Designing a minibinder against a DOMON-like protein

Let's begin with a leucine. It sits on a strand of our target, a DOMON-like domain-containing protein from Synechococcaceae, offering a hydrophobic side chain amid many polar ones.

Here is the target: MKAPESSPQTFQLVPFEPLPAGLNLTLQGSCQRSESGDALLLHYQLSGDLDAVLIPEPEPLPSRRDGLWETTCFECFFAKPKDATYWELNLSPSGDWNVYKLERYREGLRADPAYPGLRPQIHQHRQGLEISVGIPLPAPLREGSQVELALCAVVALRHGNPSYWALRHTAGEADFHRRDSFALRV

And here is our starting binder, 63 residues long: REITKEEFEKLKEKFKDHFDELPSSEFNEYWFFFIKGEVIGQVVYDKEEDKYELYPYDEELEQ

Predicted structure:
């Protein structure tokens, strides 16, 4: 008998390249499939020298937007095992969001209309920035099958190149779309 | 909107067995509420200020 997939799992993300000397940042969180199996619950916490991070200002009326990865952005990729189709969730500290569906590795990307609205909650304090959200899983992923996940983030730095964070980096360059980096199962 | 601890406990009773809590951070607790498997809202508890904030996605949680 398999353990229930609804148990929460904590994670620690790692940057693809070492951070600039003297810059201290950590990125951790948790994920959990809901008891029904129909939703995914996510939490990210970025802590440390946040003055060095470009953090989008809160939007009064957050909405679905393209291009959120061009600055600090928290991401989750999810898919059914052994299926080329996958989804990409983008969460901005502004409260803006998007969910894309891809037909296969970096191909066929389009906003998934099954997501009419999300309400990520952002809490910023002196020690860190936290984002949490509950999202519906797409219908193909709800029927009790395992879902494989990649948890990722783009951390835009005030000085220098963006820092790319993931559970697992599987290539010689940062590449969140590689299925062999979807290292969590729920 | 801010709710009291008593209001939060009533929500948990109203949605008995239809909510989940993520592992708390050092600063916050995160609770999610469901109807028929769909997320209908969230409560965040701020440990330092001892305050509960309700974020409804659906009018049923706004009651």
């Amino acid at each position: 008998m398999k353990a229930p997939e609804s148990s929460p799992q904590t994670f620690q993300l790692v940057p693809f390249e070492p951070l600039p000397a003297g810059l201290n940042l950590t990125l951790q969180g948790s994920c959990q499939r809901s008891e029904s199996g129909d939703a995914l619950l996510l939490h990210y916490q970025l802590s440390g020298d946040l003055d060095a991070v470009l953090i989008p200002e809160p939007e009064p009326l957050p909405s679905r937007r393209d291009g959120l990865w061009e600055t600090t952005c928290f991401e989750c990729f999810f898919a059914k095992p052994k299926d080329a189709t996958y989804w990409e969730l983008n969460l901005s500290p502004s409260g803006d969001w998007n969910v894309y569906k891809l037909e296969r590795y970096r191909e066929g990307l389009r906003a998934d209309p099954a997501y009419p609205g999300l309400r990520p909650q952002i809490h910023q304090h002196r020690q860190g920035l936290e984002i949490s959200v509950g999202i519906p899983l797409p219908a193909p992923l709800r029927e009790g099958s395992q879902v494989e996940l990649a948890l990722c983030a783009v951390v835009a730095l005030r000085h220098g190149n963006p820092s790319y964070w993931a559970l697992r980096h599987t290539a010689g360059e940062a590449d969140f779309h590689r299925r062999d980096s979807f290292a969590l199962r729920v | 909107r801010e709710i009291t601890k008593e209001e939060f406990e009533k929500l948990k009773e109203k949605f008995k067995d239809h909510f989940d809590e993520l592992p708390s951070s050092e600063f916050n607790e995160y609770w999610f509420f469901f109807i028929k498997g769909e997320v209908i809202g969230q409560v965040v508890y701020d440990k330092e200020e001892d305050k509960y904030e309700l974020y409804p996605y659906d009018e049923e949680l706004e009651q």

That leucine is the target's Leu41. Every structure and change in binding we discuss is computed, and none is measured. Swaps are always in the binder, and each design is compared with the baseline, the best design so far.

1. We put arginine in place of Leu22 and lysine in place of Phe27, both in loops. The leucine packs against the target's Gln32, Leu41 and Leu42, the phenylalanine against its His125 and Gln127. The predicted verdict is strongly affinity-reducing. No reliable pose emerges. Charges may suit these packing sites poorly, though we cannot separate the swaps.

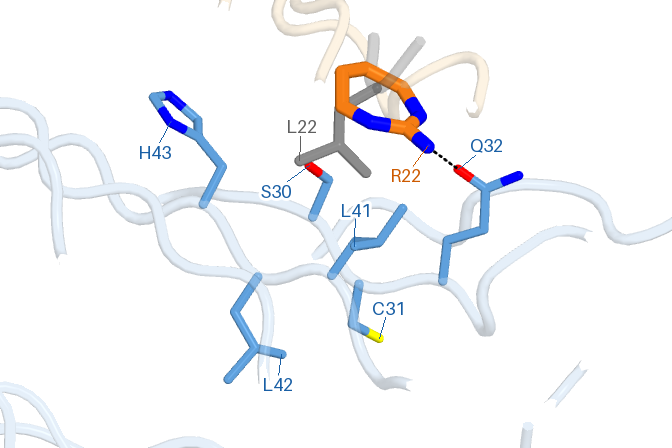
Arginine in place of Leu22 near the target's Gln32, Leu41 and Leu42, with old side chains gray, new ones orange and target residues blue throughout the close-ups. Dashes in these pictures mark polar contacts in a single prediction; only those that persist from model to model count as bonds in the text.

2. Next comes arginine in place of Tyr57, a loop residue that rests on the target's Arg119 and hydrogen-bonds to its backbone. With this swap, predicted binding falls steeply. The binder has no dependable placement, plausibly because a ring lying against arginine gives way to a repelling positive charge.

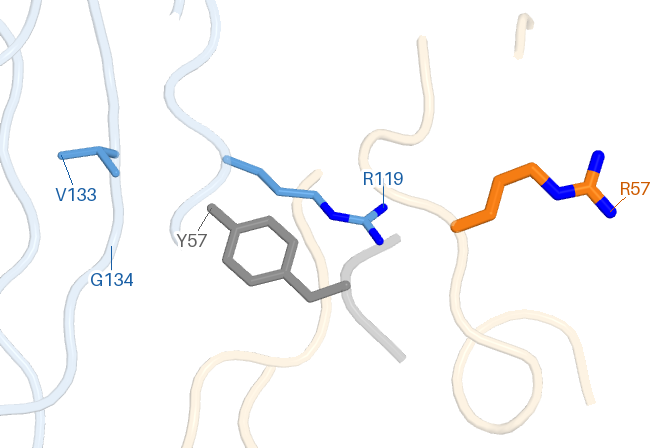
Arginine in place of Tyr57, laid onto the baseline pose near the target's Arg119.

3. Take aspartate in place of Pro23 and lysine in place of Glu38. The loop proline touches the target's Pro8 and Ser30; the strand glutamate forms a salt bridge with its Arg142. Together they likely make a looser binder. Neither newcomer keeps a steady contact, and the binder's Tyr30 and Phe34 lose their hydrogen bond to His43 and packing on Leu41, respectively. Lost proline packing and charge reversal could both contribute.

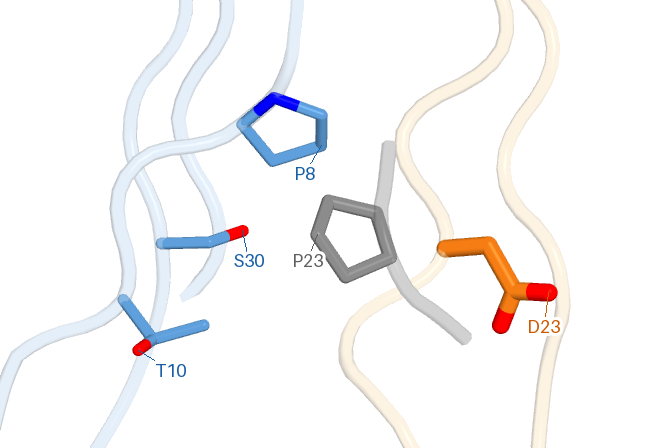
Aspartate in place of Pro23, with the target's Pro8, Thr10 and Ser30.

4. Now try glutamate in place of Pro56, a strand residue whose backbone hydrogen-bonds to the target's Arg119. According to the prediction, the binder holds about as well as before. Glu56 only grazes Arg119, and the binder's Phe27 leaves Gln127, so these contacts seem dispensable here. We keep the baseline.

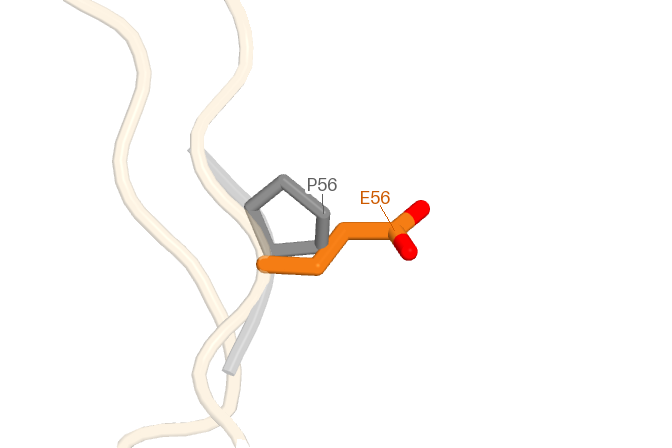
Glutamate in place of Pro56, with no target residue close enough to draw.

5. Here we have glutamate in place of Asn28, which hydrogen-bonds from a strand to the target's Glu130. Think of this as a large predicted downgrade. No convincing complex forms, and a reasonable inference is that two neighboring carboxylates repel.

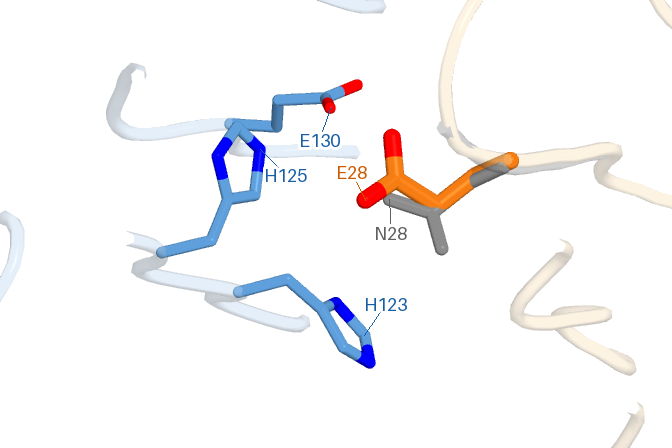
Glutamate in place of Asn28, laid onto the baseline pose near the target's His123, His125 and Glu130.

6. We try glycine in place of Leu22, beside the target's Gln32, Leu41 and Leu42, with tyrosine in place of Phe34, a strand residue packing on its Ser34 and Leu41. The computed verdict is roughly affinity-neutral. Gly22 makes little contact, Tyr34 retains only Ser34, and the binder's Asp20 also leaves Leu41. Perhaps the loop compensates: the binder's Glu21 gains a backbone hydrogen bond to Gln32, and Pro23 packs on Cys31 and Gln32. The baseline stands.

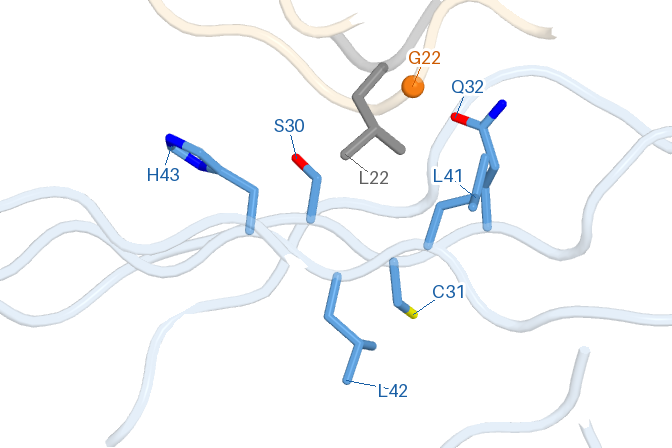
Glycine in place of Leu22, near the target's Gln32, Leu41 and Leu42.

7. Consider isoleucine in place of Leu22 and alanine in place of Pro23, neighbors covering the target's Gln32, Leu41, Leu42, Pro8 and Ser30. With both in place, modelled binding drops sharply. The pose becomes uncertain. Branching near the backbone and losing proline's rigidity might each disturb the loop.

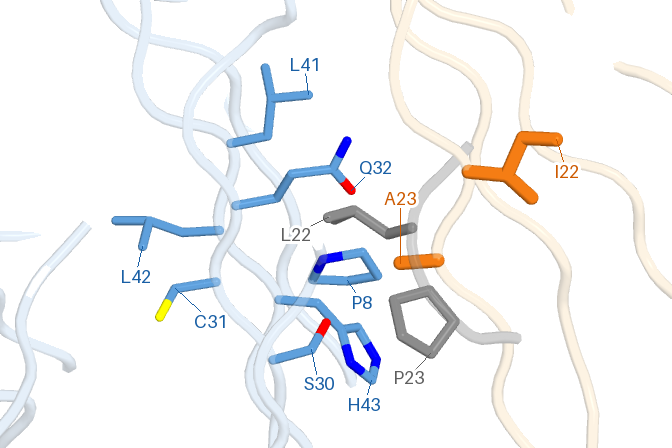
Isoleucine in place of Leu22 and alanine in place of Pro23, laid onto the baseline pose near the target's Pro8, Ser30 and Leu41.

8. Now we put phenylalanine in place of Leu22, on that same Leu41 patch, and proline in place of Gly37, a loop residue brushing the target's Ser36, Asp38 and Ala39. We expect a much looser binder. There is no trustworthy pose to inspect; the ring may crowd the patch, or proline may strain the turn.

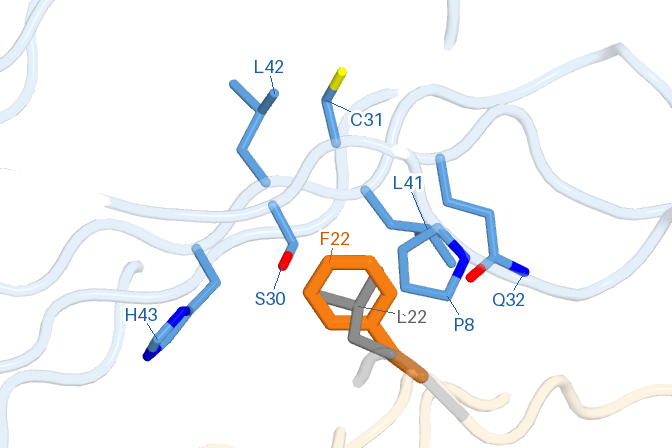
Phenylalanine in place of Leu22, near the target's Gln32, Leu41 and His43.

9. Next is methionine in place of Glu21, a strand residue skimming the target's Gln32, and threonine in place of Asn28, the partner of its Glu130. The prediction is a poorer hold. Met21 still skims Gln32, and Thr28 keeps the hydrogen bond. The binder's Leu22 gains contact with His43 while Tyr30 loses its bond there, but design 6 loses that bond too, so the contacts offer no clear explanation.

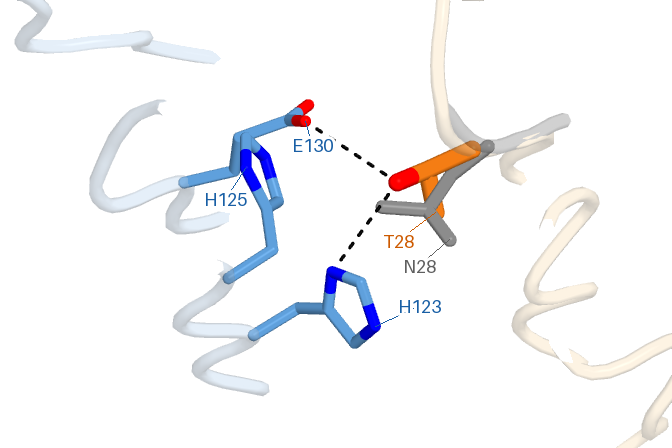
Threonine in place of Asn28, with the target's His123, His125 and Glu130.

10. We pair proline in place of Gly37, lightly touching the target's Ser36, Asp38 and Ala39, with threonine in place of Gln42, a strand residue that packs on its Gln121 and hydrogen-bonds to Ser132. Count this as a predicted downgrade. Pro37 packs on Pro136 and Arg142, but the binder's Glu38 loses its salt bridge. The shorter Thr42 keeps Gln121 and misses Ser132. Those polar losses may outweigh the added packing.

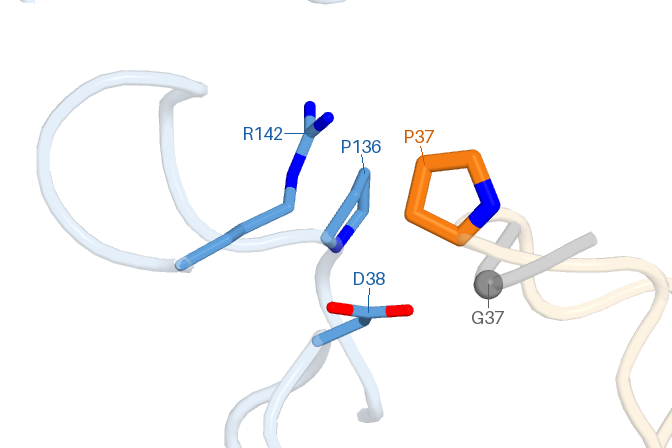
Proline in place of Gly37, with the old binder laid onto the new pose near the target's Asp38, Pro136 and Arg142.

11. Take isoleucine in place of Leu22, again at the target's Leu41 patch, and lysine in place of Phe32, which packs from a strand against its Leu41, Val133 and Gly134. The pair is predicted to be strongly affinity-reducing. No settled pose results. Burying lysine should be costly, but Ile22 also appears in design 7 and may share responsibility.

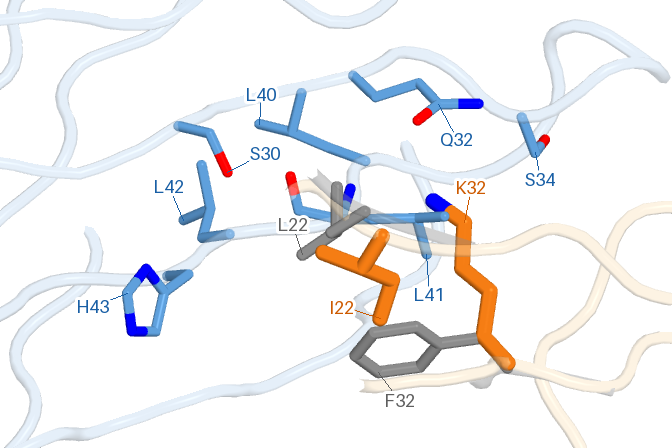
Lysine in place of Phe32 and isoleucine in place of Leu22, laid onto the baseline pose near the target's Gln32, Leu41 and Leu42.

12. We now put tyrosine in place of Phe32, the ring against the target's Leu41, Val133 and Gly134. With this swap alone, predicted binding falls a long way. The complex cannot be placed with confidence. Only a hydroxyl is added, suggesting a snug, nonpolar spot that accepts polar groups poorly.

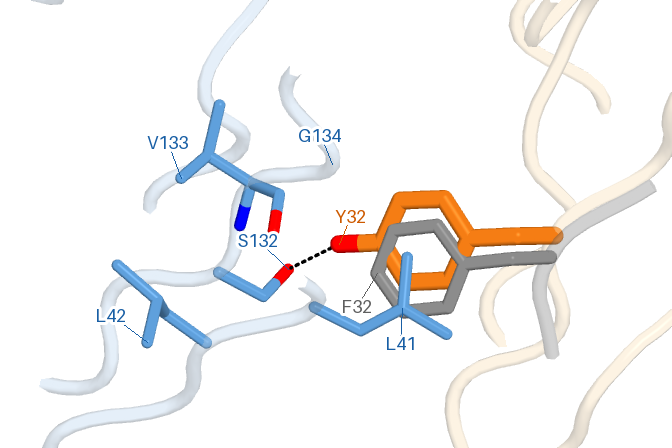
Tyrosine in place of Phe32, near the target's Leu41, Val133 and Gly134.

13. Try asparagine in place of Asp20. This strand aspartate packs on the target's Leu41 and hydrogen-bonds to the backbone of Glu35, close to that residue's like charge. The binder is likely neither tighter nor looser. Asn20 keeps Leu41 but sheds both the bond and the repulsion, which may cancel. Our baseline is still the starting design.

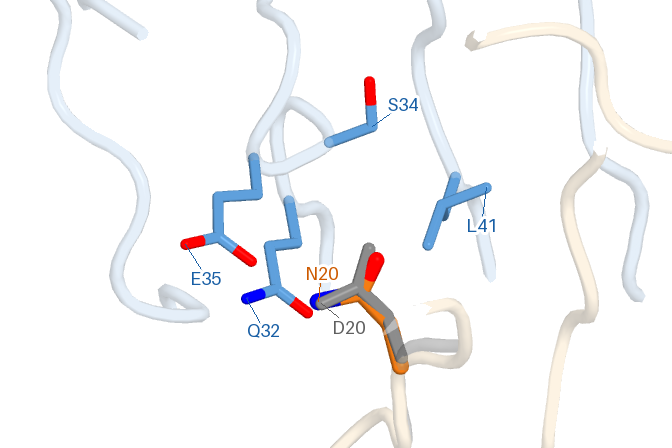
Asparagine in place of Asp20, near the target's Glu35 and Leu41.

14. Now we put glutamate in place of Asp20, beside the target's Glu35 and Leu41, and glutamate in place of Gln42, which touches its Gln121 and Ser132. According to the prediction, the binder holds better. The longer Glu20 keeps the old contacts, like charge included, and adds a hydrogen bond to Gln32 and packing on Ser34 and Glu35. Glu42 preserves glutamine's contacts, while the binder's Phe27 loses Gln127 and Tyr30 loses its His43 bond. Extra reach is a plausible reason, though neither swap is isolated. Both enter the baseline.

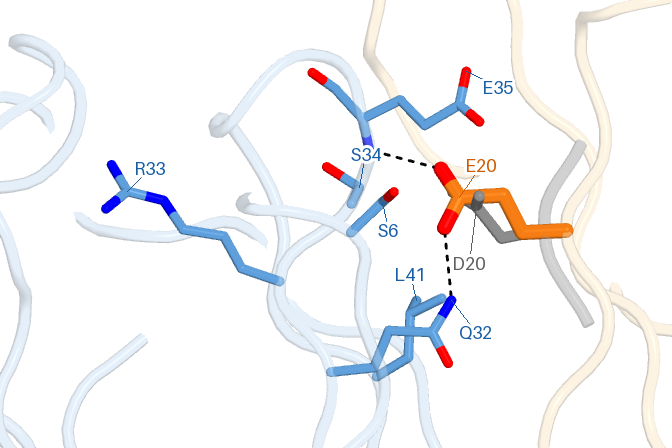
Glutamate in place of Asp20, near the target's Gln32, Ser34, Glu35 and Leu41.

15. Consider tyrosine in place of Asn28, which in this baseline hydrogen-bonds to the target's His125 and Glu130. Think of it as a predicted upgrade. The ring packs across His123, His125 and Glu130, and the binder's Phe27 regains Gln127. Broad, uncharged contact apparently outweighs the lost hydrogen bonds. Tyr28 joins the baseline.

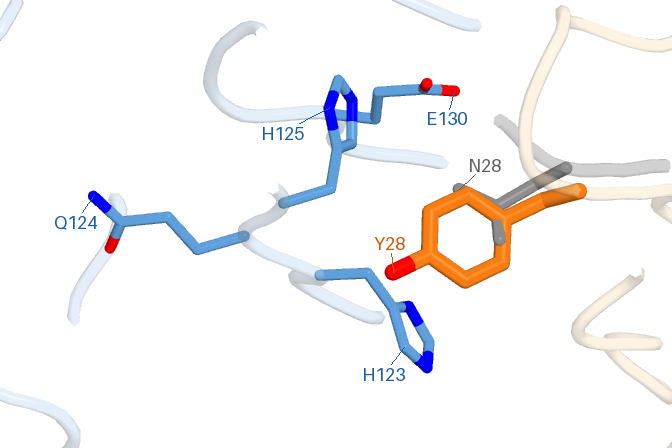
Tyrosine in place of Asn28, with the target's His123, His125 and Glu130.

16. We try aspartate in place of Glu20, which touches the target's Gln32, Ser34, Glu35 and Leu41, and tyrosine in place of Phe34, which packs on its Ser34 and Leu41. The computed verdict is affinity-reducing. Tyr34 keeps both partners, but Asp20 retains only Leu41 and the Glu35 backbone bond. Lost reach fits design 14, although the tyrosine could contribute.

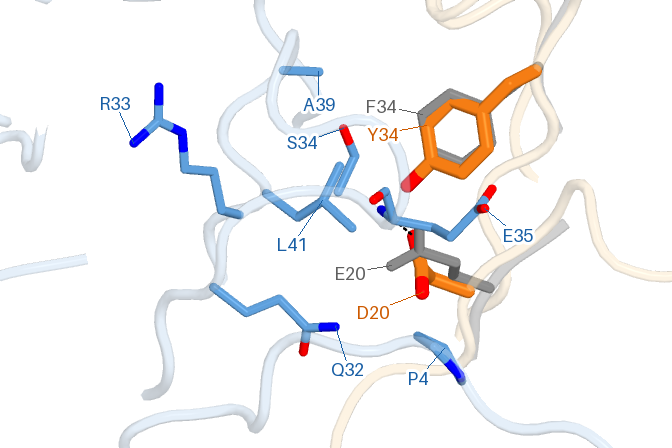
Aspartate in place of Glu20 and tyrosine in place of Phe34, near the target's Gln32, Ser34, Glu35 and Leu41.

Our best overall is design 15, carrying Glu20, Tyr28 and Glu42. It has a confidently modelled interface and is predicted to bind far better than the starting design.

Its sequence is: REITKEEFEKLKEKFKDHFEELPSSEFYEYWFFFIKGEVIGEVVYDKEEDKYELYPYDEELEQ

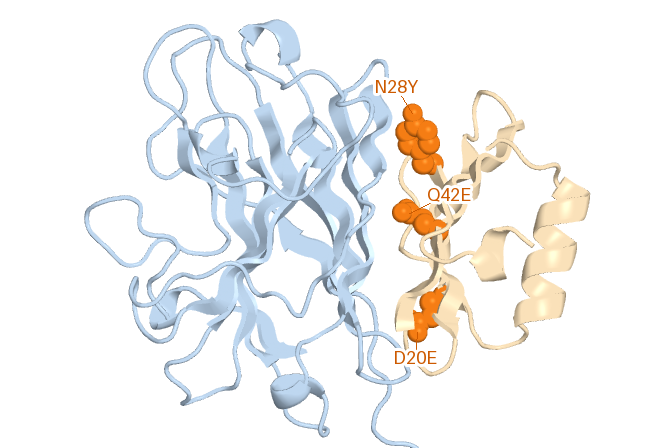
The final complex, with the target pale blue, the binder pale orange and side chains that differ from the start as orange spheres.

So what does this target want? Around its Leu41, the predictions favor nonpolar packing from the binder's Phe32, supported by Leu22, Pro23 and Phe34. They favor tyrosine at binder position 28 against the target's histidines, and at 57 against Arg119. Judging from paired swaps, they also favor glutamate at 20 to reach Gln32, glutamate at 38 to meet Arg142, and a side chain at 42 long enough to hydrogen-bond to Ser132. Position 56 looks more forgiving.

The predictions argue against a hydroxyl on the binder's Phe32, a negative charge at 28 and a positive one at 57. Arginine, isoleucine or phenylalanine at 22 and proline at 37 also warrant caution, though we see each only alongside another swap.